# Designing a nanobody against a DUF4318 domain-containing protein

The surface this nanobody covers is mostly β-strand, with a short loop and part of a helix alongside, and it mixes tyrosines and valines with polar side chains. It belongs to a DUF4318 domain-containing protein from Eubacteriales. Every structure and binding effect here is computed, and however plausible, none has been measured.

Target sequence: MARKISAMRAEEKLGGFATAKKHITVQYNERERSVDNLLSLIRRDAIENHGITDDDITEVNVYIKPEENAVYYVINNKVQGQIEF

Starting nanobody: QVQLQESGGGLVQPGGSLRLSCAASGFTSKINAYGWFRQAPGKEREFVAASLLLIGITNYADSVKGRFTISTDNAKNTVYLQMNSLNSGDTAVYYCAALTKFRGSLDDPENYAYWGQGTQVTVSS

Structure prediction before any mutation:
Amino acid sequence: MARKISAMRAEEKLGGFATAKKHITVQYNERERSVDNLLSLIRRDAIENHGITDDDITEVNVYIKPEENAVYYVINNKVQGQIEF
Amino acid sequence: QVQLQESGGGLVQPGGSLRLSCAASGFTSKINAYGWFRQAPGKEREFVAASLLLIGITNYADSVKGRFTISTDNAKNTVYLQMNSLNSGDTAVYYCAALTKFRGSLDDPENYAYWGQGTQVTVSS
């Protein structure tokens, strides 16, 4: 009985940096890009242009290079792609 | 003229080790990735390992994972393949390959525009 109440209170107070919603914005030369939007575009590009099945994605590496007008990505340490910044 | 030159192949006993080297020269575009491929007699060329230089990513075929290590010395434009715990299934001609574009799967030989001549690795039976 006491453990149930403690679990409920811990769940209600579950905060912290690791679980917080994070919104990342990249600004460069008066241009602005949301990382959430970039990730959505990366997912679409990987599925549509590289034959990736969404459920098979286990790791995405992203490298943002605004000076090259490019965002580079690698799916599962194997499939390379890029989108426009 | 672009060249990839492998070295370090040879005859080795089962359980032994070899280190292959591949020196790249003559490239006018930046090398984006190195790959190692191998081909045994009567078989298709198969992926072994790749190193994506821009972001330090490595990838290995399942059959060599944990036994082989790809590494690079970018100051020397050289890629290496350390091969440990060798067995007879590793007997093949090993090819170094390079690509200069950031595109496509690292394990697909069709994405590599540049190839070495190959070096023979033979694991004694």

Numbering runs sequentially along each chain, without an antibody scheme. Edits are always to the nanobody, and each variant is compared with the template, the best design so far.

## Variant 1: L52N

Leu52 in CDR2 rests against target Gln80. What happens when it becomes a polar asparagine?

Result: The edit is predicted to be severely damaging, and the starting design remains the template. No reliable binding arrangement emerges. Lost packing may matter in this setting, but there are no new contacts to inspect.

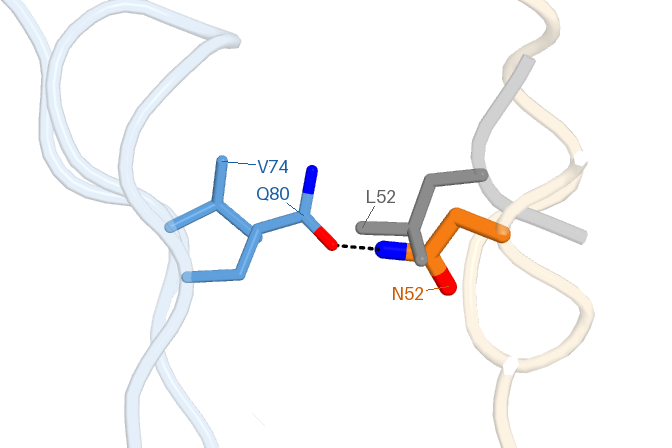
L52N near target Val74 and Gln80, with the old side chain gray, the new one orange and target residues blue. In every panel, a dashed line is a polar contact in that particular model; some don't hold up in repeat predictions, and the text doesn't count them.

## Variant 2: K101D

Lys101 in CDR3 only grazes target Gln80. Does reversing its charge matter?

Result: The reversal is predicted to be tolerated, with essentially no change, and is not adopted. Aspartate also just grazes Gln80, so neither charge seems to have a partner.

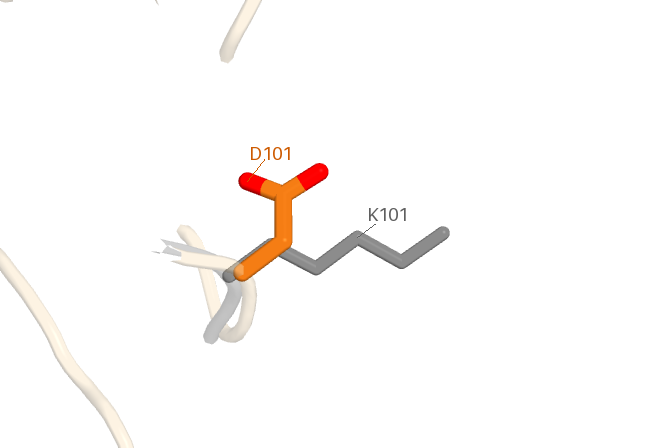
K101D, with no target residue near enough to draw.

## Variant 3: L54M/I55F/L99Q

In CDR2, Leu54 lies against target Tyr72, and Ile55 against target Tyr63 and Val74. Leu99 in CDR3 brushes target Gln80. How do methionine, phenylalanine and glutamine compare?

Result: Together they are predicted to be advantageous, and this becomes the template. Phe55 packs against both tyrosines, Gln99 hydrogen-bonds to Gln80, and Met54 lightly touches target Lys65. Aromatic packing and the added bond could both help, but their shares cannot be separated.

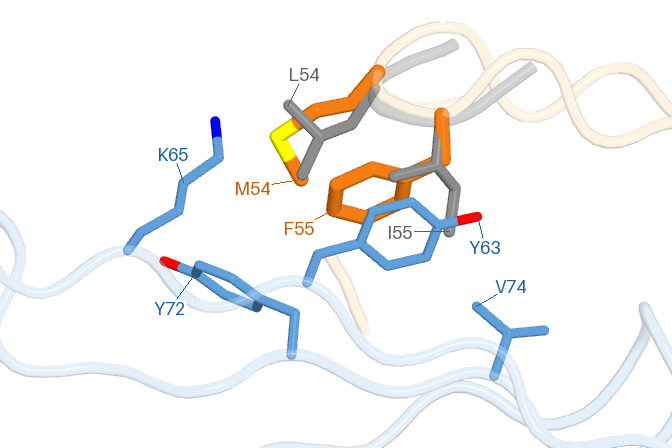
I55F and L54M with target Tyr63, Lys65, Tyr72 and Val74.

## Variant 4: I57E

Ile57 in CDR2 sits against target Asn61, Tyr63, Val74 and Asn77. With so many polar neighbours, how does glutamate fare?

Result: I57E is predicted to be damaging and is dropped. Glu57 hydrogen-bonds to Asn61 and Tyr63 and still touches Val74, while nanobody Asn59 gains packing on Asn77. The bonds probably do not repay the cost of stripping water from a charge beside valine.

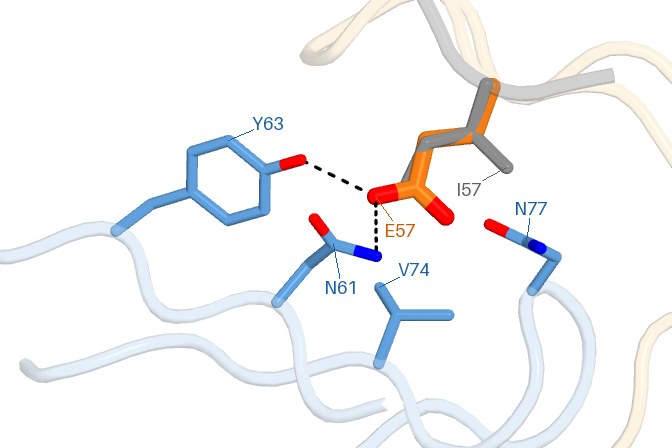
I57E among target Asn61, Tyr63, Val74 and Asn77.

## Variant 5: G104F

Gly104 in CDR3 makes two backbone hydrogen bonds with target Gln80, one to that residue's own backbone. What does adding a phenyl ring do?

Result: The ring is predicted to be highly damaging, so glycine stays. Phe104 reaches target His50 and nanobody Met54 gains contact with target Tyr72, but only the bond between backbones survives. The close approach to Gln80 may depend on glycine's small size or flexibility.

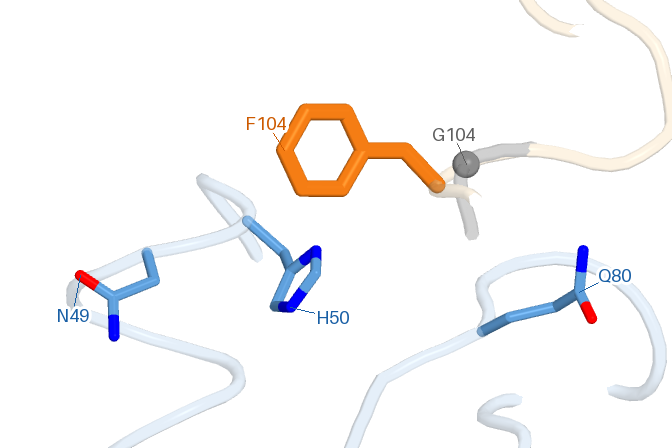
G104F beside target Asn49, His50 and Gln80.

## Variant 6: G104S/L106F

Gly104 bonds to target Gln80. Leu106, also in CDR3, pairs its backbone with target Lys78 and packs against Lys78 and Gln80. What follows from enlarging both?

Result: The pair is predicted to be severely damaging and is discarded. The complex cannot be placed with confidence. Either edit might disturb the backbone pairing.

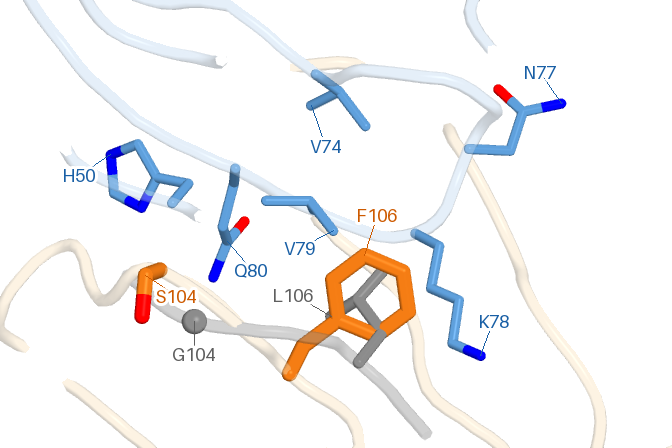
L106F and G104S near target His50, Lys78, Val79 and Gln80.

## Variant 7: R103W/P109E

In CDR3, Arg103 makes a backbone hydrogen bond to target Gln80, while Pro109 has no lasting target contact. What do tryptophan and glutamate bring?

Result: This combination is predicted to be advantageous and becomes the template. Trp103 lies against target His50, and Glu109 makes no steady contact. Ring packing on the helix is a plausible reason, though an indirect effect of Glu109 cannot be excluded.

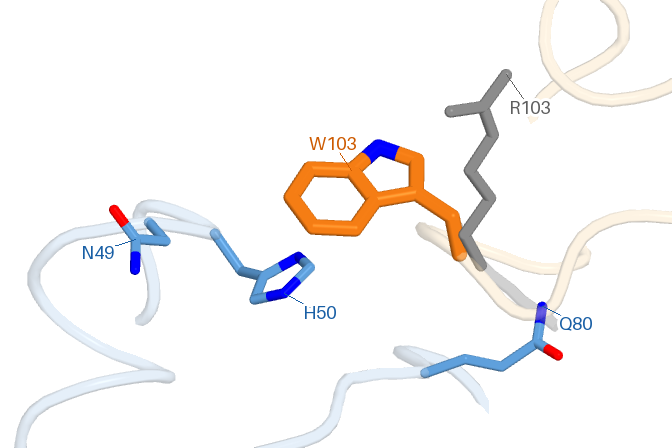
R103W with target Asn49, His50 and Gln80.

## Variant 8: L52N

Leu52 still rests against target Gln80. How does asparagine fare in the present template?

Result: Here L52N is predicted to be advantageous, and it is carried forward. Asn52 hydrogen-bonds to Gln80, nanobody Met54 gains packing on target Tyr63, and Phe55 extends to target Asn61 and Val62. The five edits adopted since variant 1 may position CDR2 so that the amide can find its partner. An edit's predicted value can reverse with its surroundings.

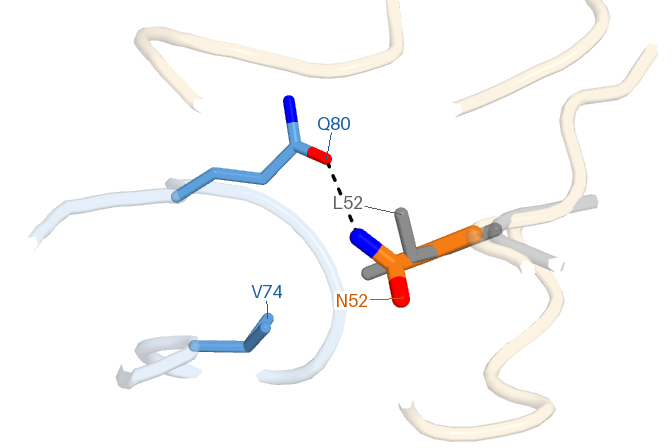
L52N beside target Val74 and Gln80.

## Variant 9: F55N/G104R/D107N

Phe55 now covers target Asn61, Val62, Tyr63, Tyr72, Tyr73 and Val74. Gly104 bonds to target Gln80, and Asp107 in CDR3 forms a salt bridge with target Lys78. What comes of changing all three?

Result: The set is predicted to be very damaging and is not kept. No dependable complex is obtained. Losing the ring, the glycine or the negative charge could each contribute.

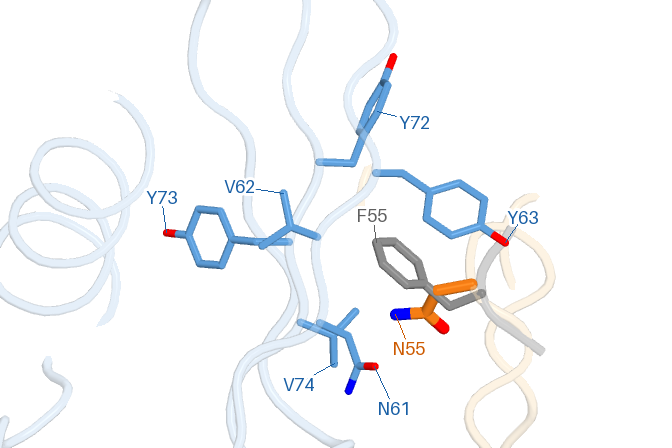
F55N laid onto the template's pose, with target Asn61 to Tyr63 and Tyr72 to Val74.

## Variant 10: M54L/G104N/D107G

Met54 contacts target Tyr63, Lys65 and Tyr72, while Gly104 and Asp107 hold target Gln80 and Lys78. Can leucine, asparagine and glycine do these jobs?

Result: Jointly they are predicted to be severely damaging, leaving the template unchanged. The nanobody's placement becomes uncertain. Gly104 is a suspect, given variant 5, but glycine at 107 also cannot form the salt bridge.

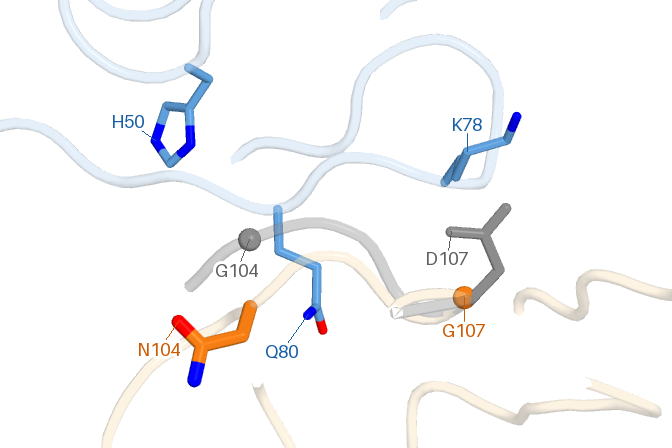
G104N and D107G laid onto the template's pose, with target His50, Lys78 and Gln80.

## Variant 11: I57L

Ile57 packs against target Asn61, Val74 and Asn77. Does its isomer behave any differently?

Result: Leucine is predicted to be damaging, so isoleucine stays. It touches the same three residues, and the contacts do not explain the loss. Isoleucine's β-branched shape may simply fit better.

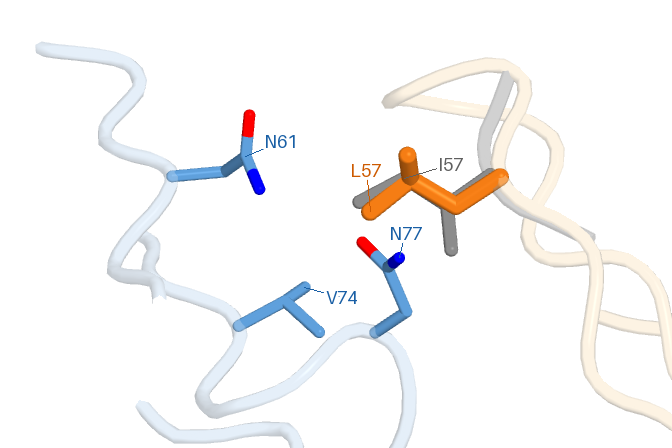
I57L with target Asn61, Val74 and Asn77.

## Variant 12: L106D

Leu106 lies against target Lys78 and Gln80 and pairs with the lysine's backbone. What does a negative charge do here?

Result: Aspartate is predicted to be highly damaging and is rejected. No convincing docked structure appears. Leucine may cover the lysine's hydrocarbon stem and shelter the backbone bond, which a short, charged side chain would do poorly.

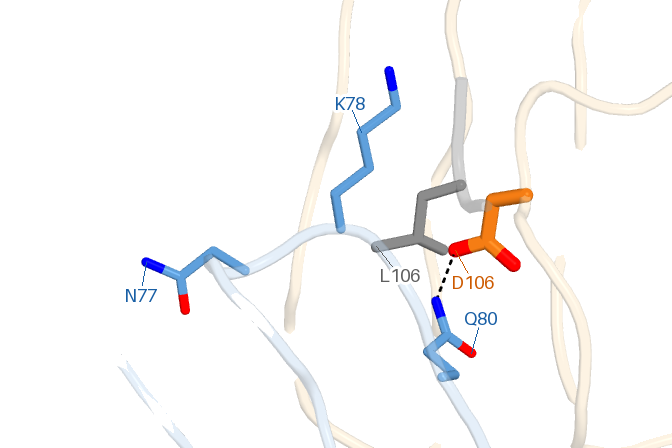
L106D near target Asn77, Lys78 and Gln80.

## Variant 13: N59T/F102K

Asn59 in CDR2 hydrogen-bonds to the backbone of target Asn77. Phe102 in CDR3 covers target Tyr72, Tyr73, Gln80 and Gly81. How do threonine and lysine compare?

Result: These edits are predicted to be severely damaging and are set aside. Thr59 only brushes target Asn77 and Lys78. Lys102 forms a salt bridge with target Glu68 and both bonds to and packs against Tyr72. These gains apparently cannot offset the lost ring packing, the lost Asn59 bond, or both.

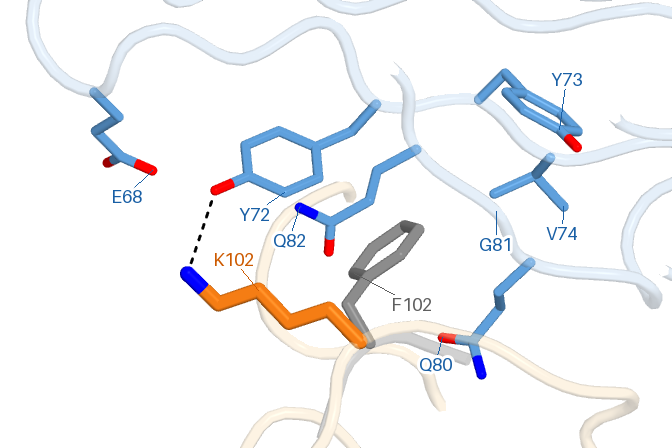
F102K with target Glu68, Tyr72, Tyr73, Gln80 and Gly81.

## Variant 14: F55L/F102L/G104S

Phe55 and Phe102 both contact target Tyr72 and Tyr73, and Gly104 bonds to target Gln80. What if both rings become leucine and the glycine becomes serine?

Result: The trio is predicted to be very damaging, and the template stands. No binding mode is modelled confidently. Reduced packing and a disturbed CDR3 backbone are both possible causes.

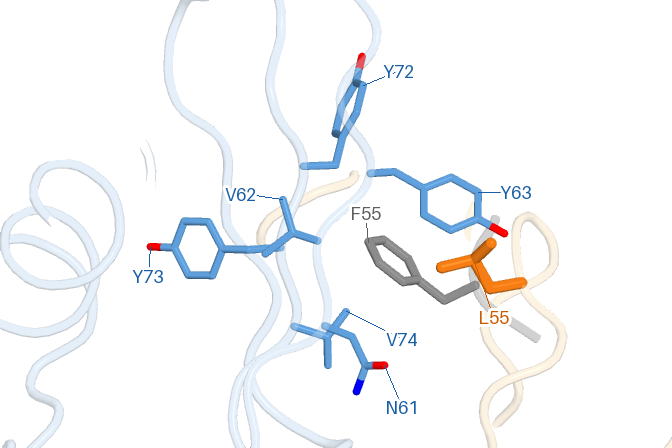
F55L laid onto the template's pose, with target Asn61 to Tyr63 and Tyr72 to Val74.

## Variant 15: F55L

Phe55 spans two target strands, from Asn61 to Tyr63 and from Tyr72 to Val74. What does leucine do as the only edit?

Result: Alone, F55L is predicted to be damaging and is not adopted. Leu55 reaches just Tyr63 and Val74, suggesting that this patch rewards a broad, flat ring over hydrophobicity alone.

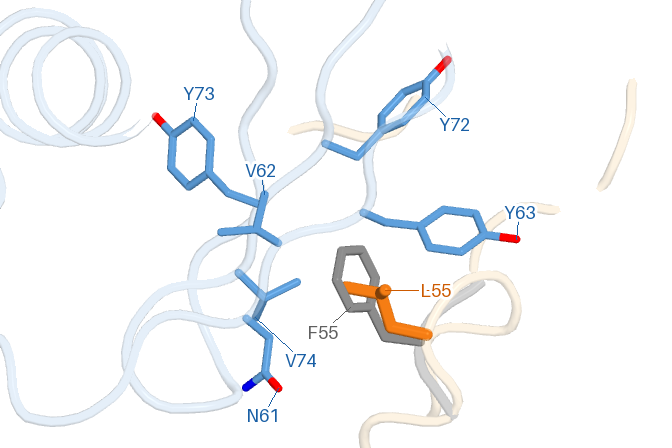
F55L beside target Asn61, Val62, Tyr63, Tyr72, Tyr73 and Val74.

## Variant 16: Q99H

Gln99 hydrogen-bonds to target Gln80. Histidine can also donate and accept hydrogen bonds, so how does it fare?

Result: The swap is predicted to be damaging, and glutamine stays. His99 makes only glancing contact with Gln80. Its rigid ring probably cannot match the reach and angle of the amide.

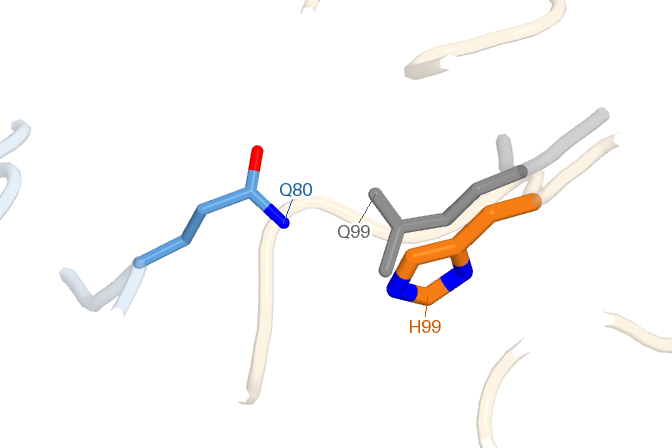
Q99H and target Gln80.

## Variant 17: F55Y/I57L

Phe55 and Ile57 share target Asn61 and Val74, with Phe55 also covering the tyrosines and Ile57 touching target Asn77. What happens with tyrosine and leucine?

Result: The two are predicted to be severely damaging and are discarded. Tyr55 retains only target Tyr63, and Leu57 loses Asn77. Nanobody Asn59 trades its bond to Asn77 for contact with target Lys78. I57L alone costs less, so the added hydroxyl plausibly displaces the loop.

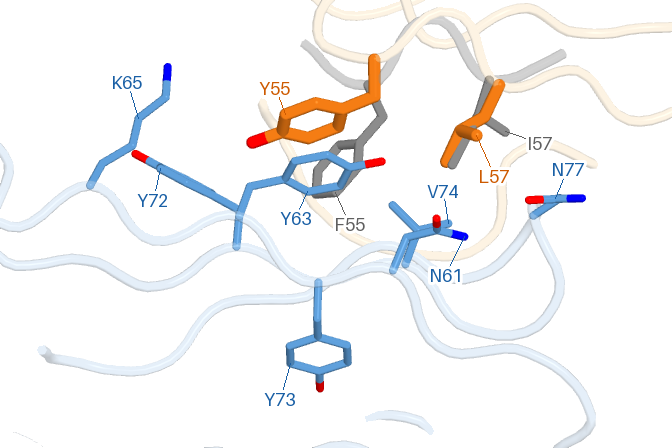
F55Y and I57L with target Asn61, Tyr63, Tyr72, Val74 and Asn77.

## Variant 18: I57H/F102G

Ile57 contacts target Asn61, Val74 and Asn77, and Phe102 lies between target Tyr72 and Gln80. How do histidine and glycine perform?

Result: This pairing is predicted to be highly damaging and is not kept. His57 hydrogen-bonds to target Tyr63 and Asn77, but Gly102 hardly reaches Gln80. Nanobody Trp103 gains contact with Tyr72 and Gln80, Met54 loses both tyrosines, and Asn32 loses its bond to Gln80. The missing ring may force this rearrangement, though neither edit is isolated.

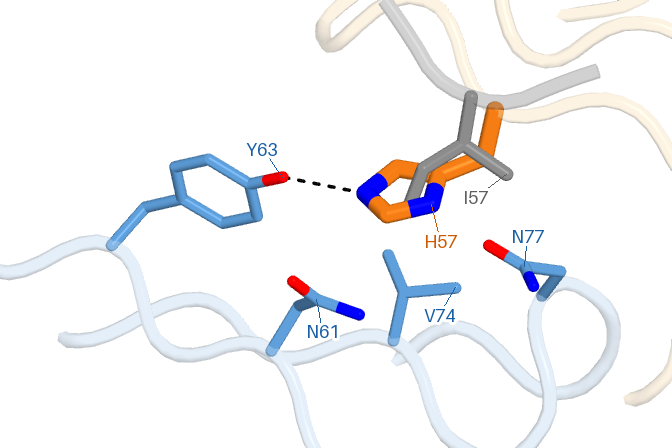
I57H among target Asn61, Tyr63, Val74 and Asn77.

## What this target asks of a binder

The best design is variant 8, carrying L52N/L54M/I55F/L99Q/R103W/P109E. It is predicted to bind far better than the starting nanobody, with a confidently modelled interface.

Final nanobody: QVQLQESGGGLVQPGGSLRLSCAASGFTSKINAYGWFRQAPGKEREFVAASNLMFGITNYADSVKGRFTISTDNAKNTVYLQMNSLNSGDTAVYYCAAQTKFWGSLDDEENYAYWGQGTQVTVSS

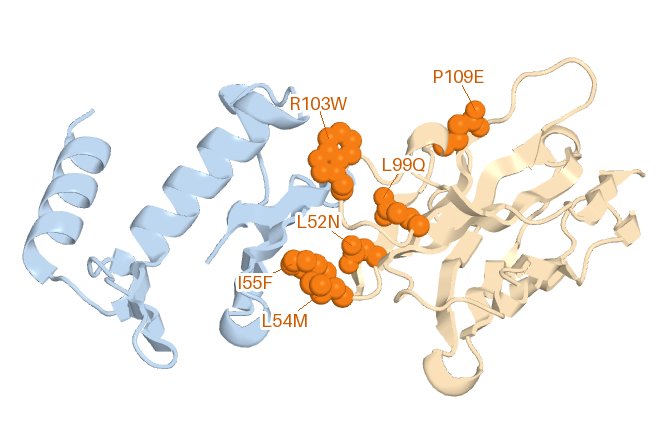
The whole final complex, with the target pale blue, the nanobody pale orange and side chains changed from the start as orange spheres.

The predictions favor surrounding target Gln80 with amides, from nanobody Asn32, Gln99 and, in this template, Asn52. They favor CDR3 backbone pairing through Gly104 and Leu106, with Asp107 bridging to target Lys78 and Asn59 bonding to target Asn77, although those last two nanobody positions are never edited alone.

Across the target's tyrosines and valines, they favor phenylalanine at nanobody positions 55 and 102 and isoleucine at 57. Met54 beside the tyrosines and Trp103 against target His50 extend the packing, though their individual value is uncertain.

They disfavor replacing Gly104, since every variant that does so fares far worse, and putting a negative charge at 57 or 106. Above all, avoid trading well-fitted nonpolar packing for extra hydrogen bonds or salt bridges without weighing what is lost.